Nanobody designs against the protein component of ribonuclease P

A tryptophan, the only one in the target, sits on a strand near hydrophobic side chains and a run of lysines and arginine. It belongs to the ribonuclease P protein component of Candidatus Curtissbacteria. All structures and binding outcomes described here were computed, and none was measured.

Target sequence: MLPSKSRLKTSFFRSESKKYKKRVWGKNIVLSFEKGSGQLKAGVVVSKKIAALATRRNRIKRMIYESLRGYQDKLNGDLVIIVKEDLADLKKAEVEKILQPLLKKLI

Starting nanobody: EVKLVESGGGLVQPGGSLRLSCAASGSDEPALLMGWYRQTPGKQRDLVADILGGTGTNYGDSVKGRFTISRDNTKNTVYLQMNSLKPEDTAVYYCYGFNRDDGFYWGQGTQVTVSS

Co-folded model of the target and the binder:
């Protein structure tokens, strides 16, 4: 699981940044990546519309953070992951299969 | 229910400019992502531009350098300044947004026509 210190804080989404960010649009997930010199920092956004229960949103976030563990040495910068569908009923391996093709486009 | 209202479309000559606006209403939650897609009949939807957070801009390759996306922090509104317009920019331009409460939402579109 990606460590807490490598996760983006809520204030990041309010910051003013003029740099271009790369977007990758998948069926279930949108990635936004701003390349930087630091270690990977990632944030996962799950809307209440797709998962009304906080326990479901937190399960989705945990599975995604677990899938990112192997990318800490491969990606440098800030990664935002927007979830488009309720993934809480999927297994961790299924979430990883969704994410890997999208993450490869960022390397 | 979030409602998006696009405006600013119309007919313009090649080389001209238009400014599109998209105002969101019906939600207390500010949009995290706002942007524009376009649709030409018989073709796939084409990403034009979007903005994540306050200033995280992204542009499609065919419009980069000619179009500028911006947002008004106080009006929950996104703008698309379209310069150096070409006939191939002719399309219906759809606004979209995303927020933590309502997920993704889409406008009904505004026509842009670039022709002599």
């Amino acid at each position: 699981m990606l460590p807490s210190k490598s996760r983006l804080k809520t204030s990041f989404f309010r910051s003013e940044s003029k740099k271009y960010k790369k977007r990758v649009w998948g069926k279930n997930i949108v990635l936004s990546f701003e390349k930087g010199s630091g270690q990977l920092k990632a944030g996962v956004v799950v809307s209440k519309k797709i998962a009304a229960l906080a326990t479901r949103r937190n399960r989705i976030k945990r599975m995604i953070y677990e899938s990112l563990r192997g990318y800490q040495d491969k990606l440098n910068g800030d990664l935002v992951i927007i979830v488009k569908e309720d993934l809480a009923d999927l297994k961790k391996a299924e979430v990883e299969k969704i994410l890997q093709p999208l993450l490869k486009k960022l390397i | 229910e979030v409602k998006l209202v696009e405006s600013g479309g119309g007919l313009v000559q090649p080389g001209g400019s238009l400014r599109l606006s998209c105002a969101a209403s019906g939600s207390d939650e500010p949009a995290l992502l706002m942007g524009w897609y376009r649709q030409t009949p018989g073709k796939q939807r084409d990403l034009v531009a979007d903005i994540l957070g306050g200033t995280g801009t992204n542009y499609g390759d065919s419009v980069k350098g000619r179009f500028t996306i911006s947002r008004d922090n106080t009006k929950n509104t996104v703008y698309l300044q379209m310069n150096s317009l070409k006939p191939e920019d002719t399309a219906v331009y759809y606004c979209y947004g995303f927020n933590r409460d309502d997920g993704f939402y889409w406008g009904q579109g505004t026509q842009v026509t670039v022709s002599s």

Numbering runs sequentially along each chain, without an antibody scheme. Initially, the nanobody's Leu33, Tyr96 and Phe104 lay against that tryptophan, Trp25, while CDR2 met the target around Arg23 and CDR3 reached its Lys48 loop. Each design modified the best one so far, called the reference, and was compared with it. All replacements were in the nanobody.

Thr57Val/Gly103Glu came out far behind in the prediction. Thr57 in CDR2 had only grazed target Lys21 and Arg23, and Gly103 in CDR3 had brushed Ser47 and Lys49. The variant had no reliable pose, and such faint contacts do not explain why.

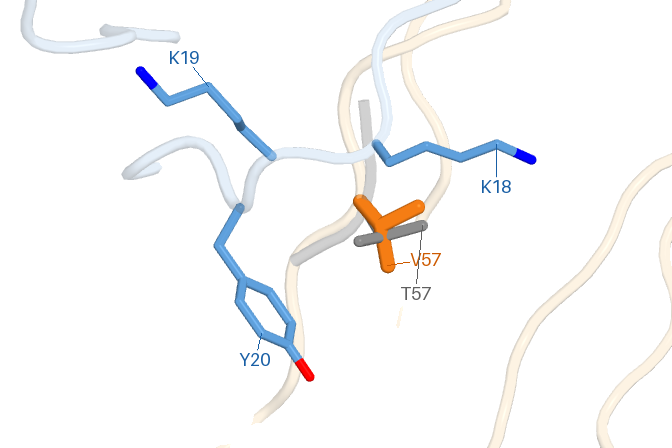
Thr57Val overlaid on the reference pose near target Lys18, Lys19 and Tyr20, with the old side chain gray, the new one orange and target residues blue. Each close-up shows one of several predicted models, with close polar atoms joined by dashes; the text counts only contacts that most of the models share.

Gly53Lys/Asp101Glu also finished far behind, without a dependable placement. Gly53 in CDR2 had skimmed target Phe13, while Asp101 in CDR3 had made a salt bridge to Lys48 and a backbone hydrogen bond to Lys49. Glutamate preserves the charge, so the lysine, bulky and positive near a basic surface, seems the likelier problem.

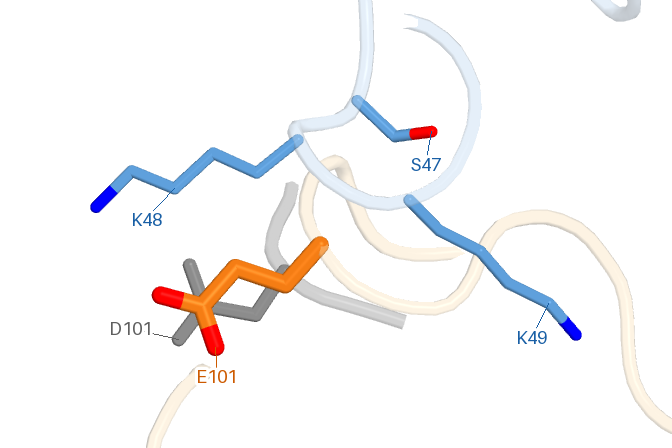
Asp101Glu overlaid on the reference pose beside target Ser47, Lys48 and Lys49.

With Asn58Gln/Phe104Glu, the prediction fell far behind. Asn58 in CDR2 had rested on target Arg23, and Phe104 in CDR3 on Trp25, Ile82 and Lys84. No convincing pose remained. A carboxylate is a poor substitute for a ring on a largely hydrophobic patch, although the glutamine may have contributed.

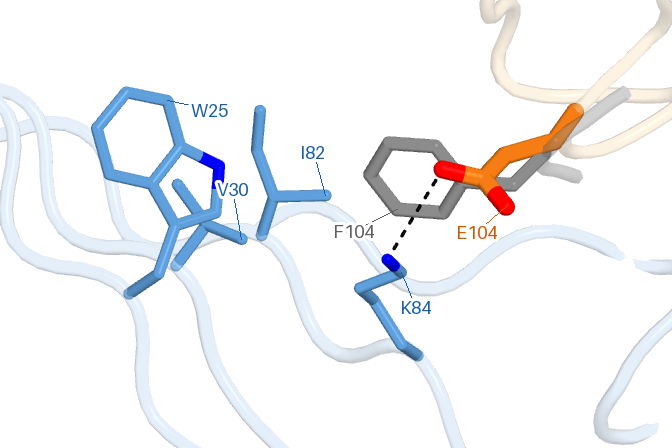
Phe104Glu with target Trp25, Val30, Ile82 and Lys84.

Phe98Gly/Arg100Lys, both in CDR3, trailed by a wide margin and could not be placed with confidence. Phe98 had covered target Val45, Ser47 and Ile82, which glycine cannot do. Arg100 had bonded to Lys48 backbone to backbone, something lysine could retain, so I suspect the missing ring.

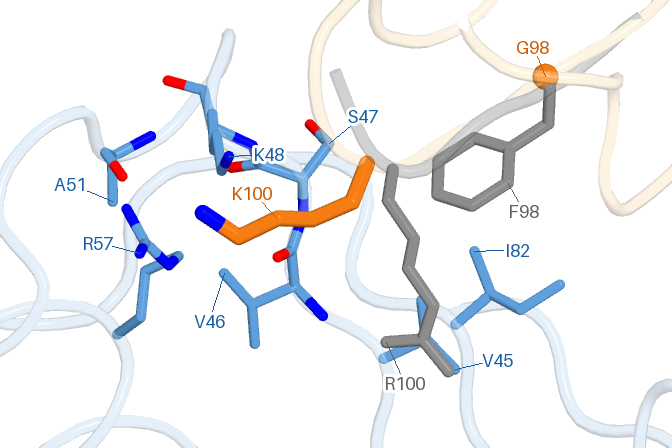
Phe98Gly/Arg100Lys overlaid on the reference pose near target Val45, Ser47, Lys48 and Ile82.

Gly56Pro/Asp101Met ended far behind, its binding mode unresolved. The backbone of Gly56 in CDR2 had hydrogen-bonded to target Arg23, and proline could distort that stretch. Methionine also removed the charge that had paired with Lys48.

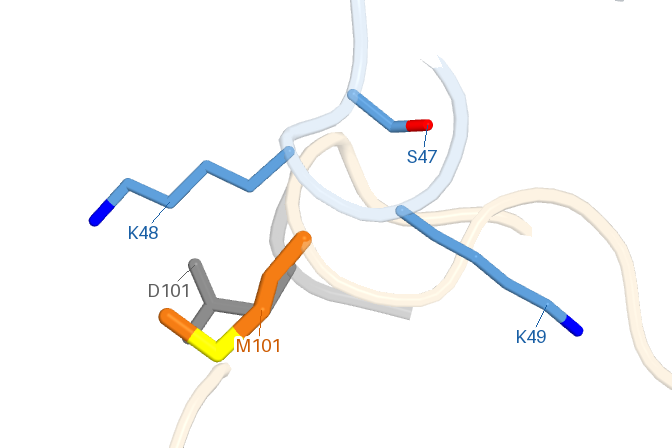
Asp101Met overlaid on the reference pose beside target Ser47, Lys48 and Lys49.

The CDR2 pair Asp50Glu/Gly54Asn came out far behind as well. Asp50 had formed a salt bridge with target Arg23, whereas Gly54 had hardly reached Phe13 and Ser15. The bridge may not tolerate a longer acid, but without a trustworthy pose that is conjecture.

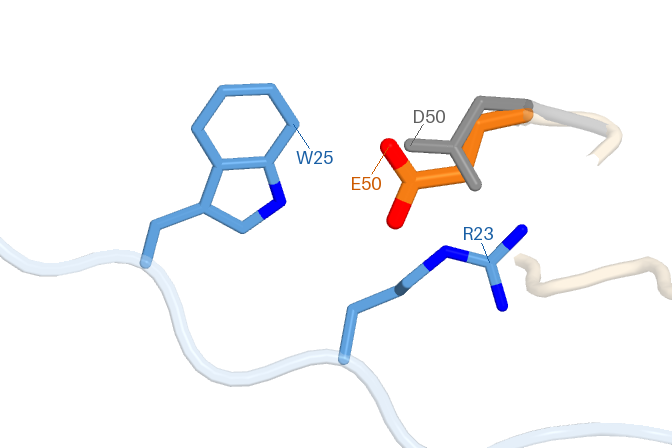
Asp50Glu overlaid on the reference pose near target Arg23 and Trp25.

Gly54Leu/Asn58Tyr came out ahead in the prediction and became the reference. Leu54 packed against target Glu16, where glycine had offered almost nothing, and Tyr58 extended the Arg23 contact to Lys22. Nanobody Leu52 also gained a contact with Tyr20. An aromatic ring suits the long aliphatic stems of basic residues, and the added packing plausibly helped, though neither replacement was tested alone.

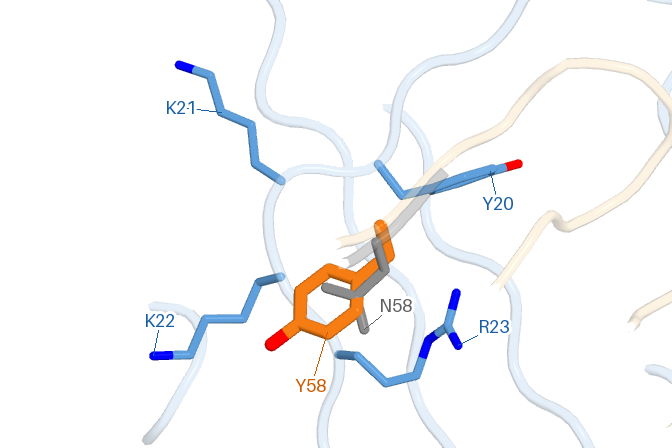
Asn58Tyr with target Tyr20, Lys21, Lys22 and Arg23.

Gly56Gln/Tyr58Gln dropped far behind this reference and yielded no credible pose. Gly56 had by then been sharing a backbone hydrogen bond with target Lys18, and Tyr58 had lain over Lys22 and Arg23. Both designs containing Gln58 fared badly, but each carried a second replacement.

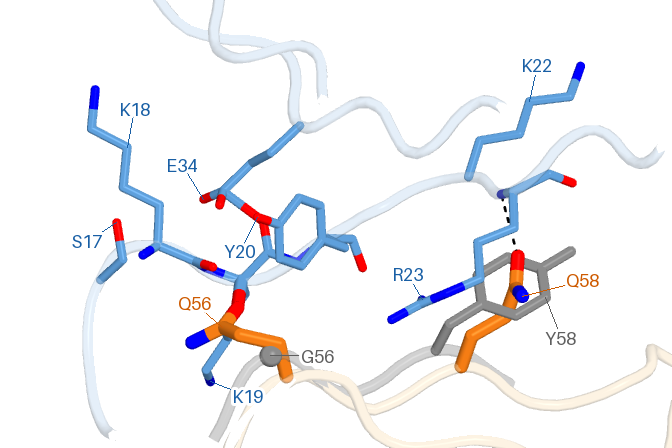
Gly56Gln/Tyr58Gln with target Lys18, Lys22, Arg23 and Glu34.

For Asp50Ser/Phe98Trp, the prediction was far behind and the placement uncertain. Serine gave up the salt bridge to target Arg23, while tryptophan may have been too large for the phenylalanine's seat on Val45, Ser47 and Ile82.

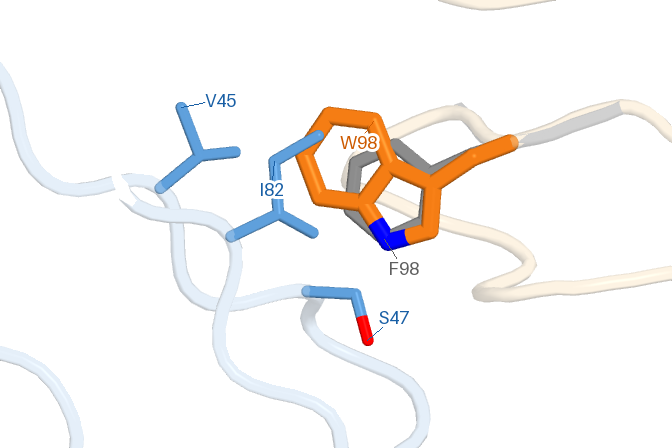
Phe98Trp overlaid on the reference pose against target Val45, Ser47 and Ile82.

Tyr58Gly/Asp101Asn landed far behind. Gly58 only skimmed target Tyr20 and Arg23, where the ring had packed on Lys22 and Arg23. Asn101 lost both the Lys48 salt bridge and the Lys49 backbone bond. Asparagine is about the size of aspartate, which suggests that charge mattered there, though both loops lost contact together.

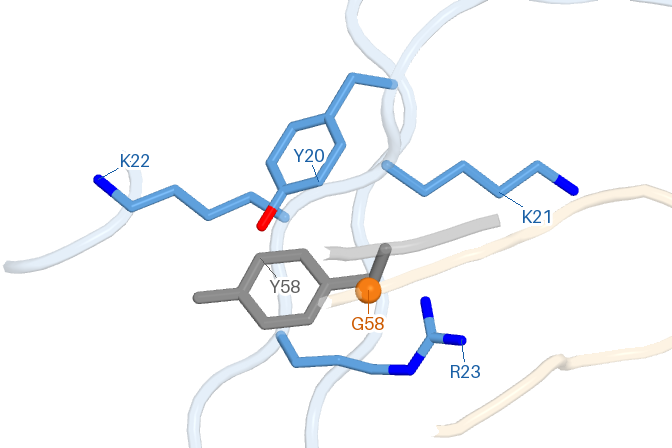
Tyr58Gly with target Tyr20, Lys21, Lys22 and Arg23.

The prediction put Phe98Tyr/Asp101Gly far behind too. Tyr98 kept the packing on target Val45, Ser47 and Ile82 and added a hydrogen bond to the Ser47 backbone. Gly101, however, scarcely reached Lys48 and Lys49, so losing the acid is the more natural explanation.

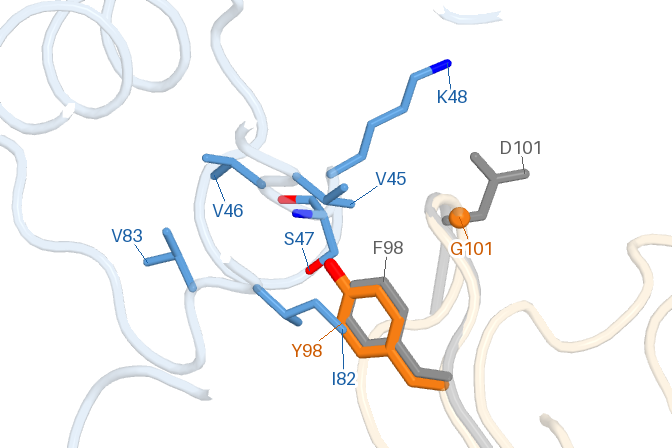
Phe98Tyr/Asp101Gly with target Val45, Ser47, Lys48 and Ile82.

Leu54Arg/Gly56Val came out behind. Arg54 gave up the packing on target Glu16 and merely brushed Phe13 and Arg14, perhaps disfavored by the latter's like charge. Val56 traded the Lys18 backbone bond for packing on Lys21, and nanobody Leu52 lost Tyr20.

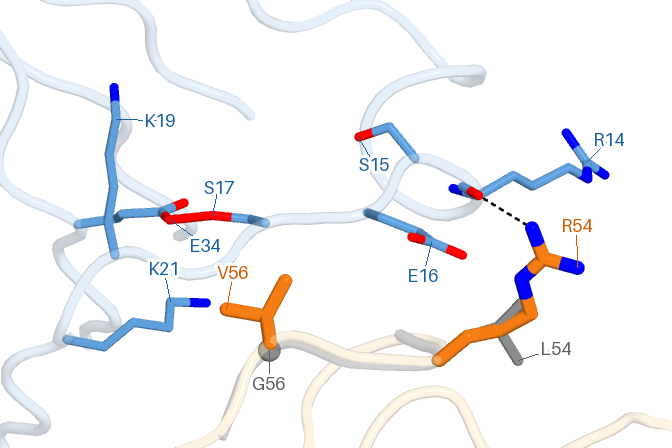
Leu54Arg/Gly56Val with target Arg14, Glu16, Lys21 and Glu34.

Leu54Ala/Gly56Leu fell a long way behind. Alanine lost the contact with target Glu16, leaving faint ones to Phe13 and Ser15, and Leu52 again left Tyr20. In place of the Lys18 bond, Leu56 packed on Phe12 and Lys21 and made a backbone hydrogen bond to Arg23. These exchanges do not readily account for so large a drop.

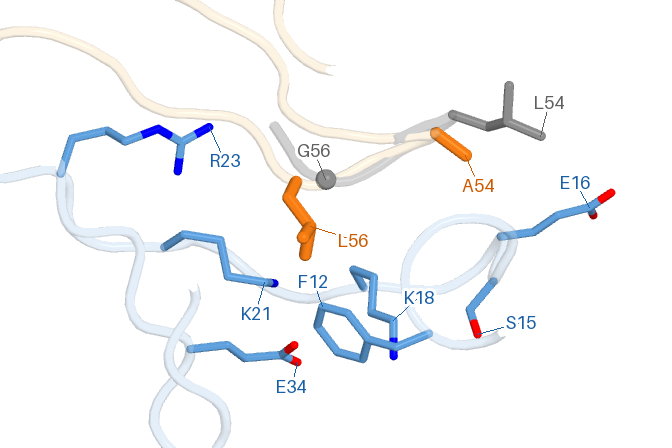
Leu54Ala/Gly56Leu with target Phe12, Ser15, Glu16, Lys21 and Arg23.

Leu52Ser/Gly53Glu was far behind in the prediction, with no settled pose. Leu52 in CDR2 had packed on target Tyr20 and Val80, surfaces that a small polar serine would cover poorly. Gly53 had no steady contact, yet both charges tried there accompanied large losses, so the loop may need glycine's compactness or flexibility.

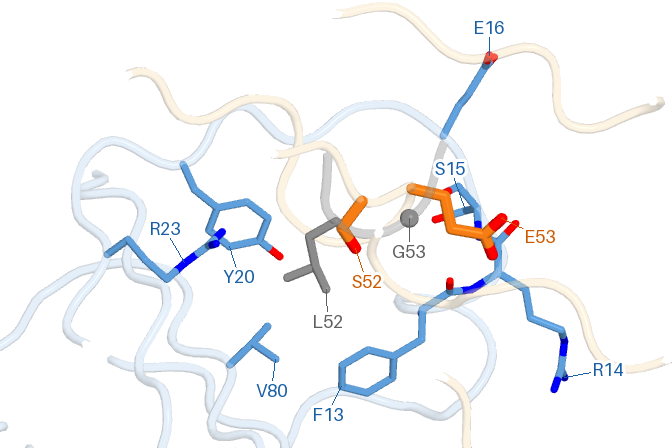
Leu52Ser/Gly53Glu overlaid on the reference pose near target Phe13, Tyr20 and Val80.

Tyr58Ala/Asp101Glu moved ahead in the prediction and was carried forward. Ala58 kept the contact with target Arg23 but gave up Lys22, and nanobody Thr57 gained a backbone hydrogen bond with Lys19. Glu101 preserved the Lys48 salt bridge and packed against that lysine, although the Lys49 backbone bond was no longer seen. The longer acid may have fitted better, or CDR2 may have settled differently. Evidently the ring at 58 was dispensable here, and Glu101 was tolerated, which strengthens the earlier suspicion of Lys53.

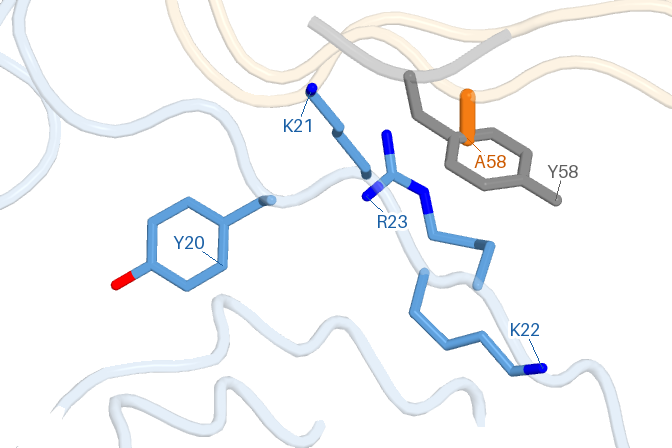
Tyr58Ala with target Tyr20, Lys21, Lys22 and Arg23.

Gly56Val/Ala58Thr slipped far behind the new reference and had no reliable pose. Both positions had engaged target Arg23, Gly56 through a backbone hydrogen bond and Ala58 by packing. Two beta-branched residues might have restricted the loop's conformation.

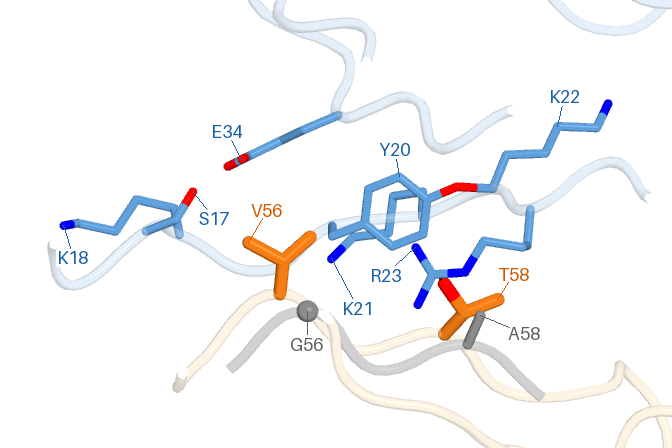
Gly56Val/Ala58Thr with target Lys21, Lys22, Arg23 and Glu34.

Gly56Arg/Ala58Tyr came out ahead and became the reference. In place of glycine's bond to target Arg23, Arg56 hydrogen-bonded to the backbones of Phe12, Ser15 and Glu16 and to the Ser15 side chain. It also packed on Phe12 and Ser17 and formed a salt bridge with Glu34. Tyr58 spread from Arg23 across Lys21 and Lys22.

The surrounding loop changed partners. Nanobody Leu54 bonded to the backbone of Phe13, Thr55 switched from Lys18 to Ser15, Thr57 switched from Lys19 to Lys21, and Leu52 let go of Tyr20. Arginine's reach, charge and multiple hydrogen-bond donors probably supplied what proline, glutamine, valine and leucine could not, although its effect was not separated from the tyrosine's.

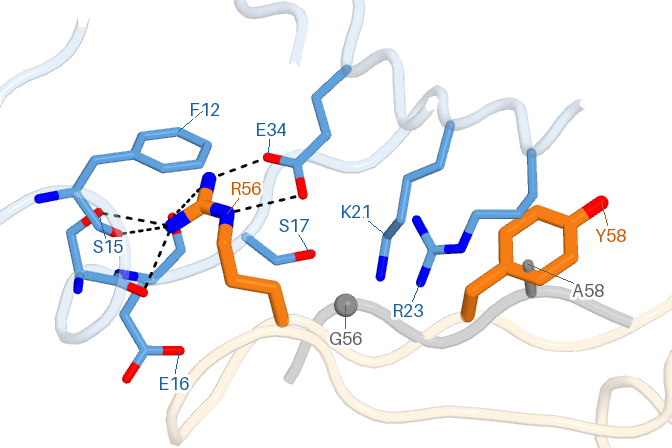
Gly56Arg/Ala58Tyr with target Phe12, Ser15, Glu16, Lys21, Arg23 and Glu34.

That design was the best overall, far ahead of the start in predicted binding and with a confidently modelled interface. It carried Gly54Leu/Gly56Arg/Asn58Tyr/Asp101Glu.

Final nanobody: EVKLVESGGGLVQPGGSLRLSCAASGSDEPALLMGWYRQTPGKQRDLVADILGLTRTYYGDSVKGRFTISRDNTKNTVYLQMNSLKPEDTAVYYCYGFNREDGFYWGQGTQVTVSS

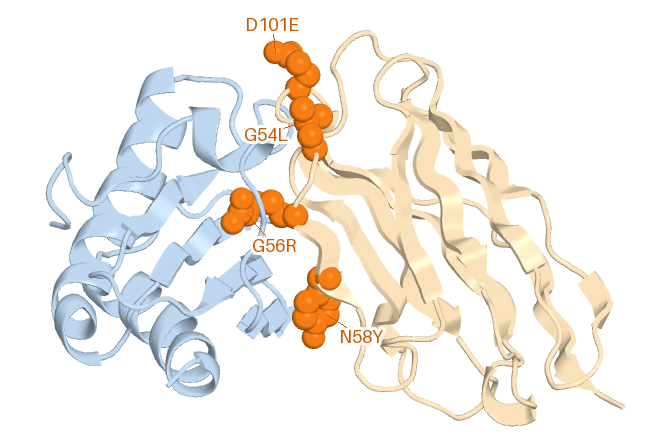
The final complex, with the target pale blue, the nanobody pale orange and side chains that differ from the start as orange spheres.

The predictions favor a hydrophobic core, with nanobody Phe98 on target Val45 and Ile82, Phe104 and Tyr96 on Trp25, and Leu32 and Leu52 on Phe13. Around it they favor matched charges: aspartate at 50 for Arg23, an acid at 101 for Lys48, and arginine at 56 reaching Glu34 and the backbone from Phe12 to Glu16. Leucine suited 54, and tyrosine at 58 covered Lys21 to Arg23, though alanine was also workable. They argue against neutralizing either acid, stripping the rings from 98 or 104, making 52 polar, charging 53, or putting a hydrophobic residue at 56. Because replacements always came in pairs, each preference remains an inference.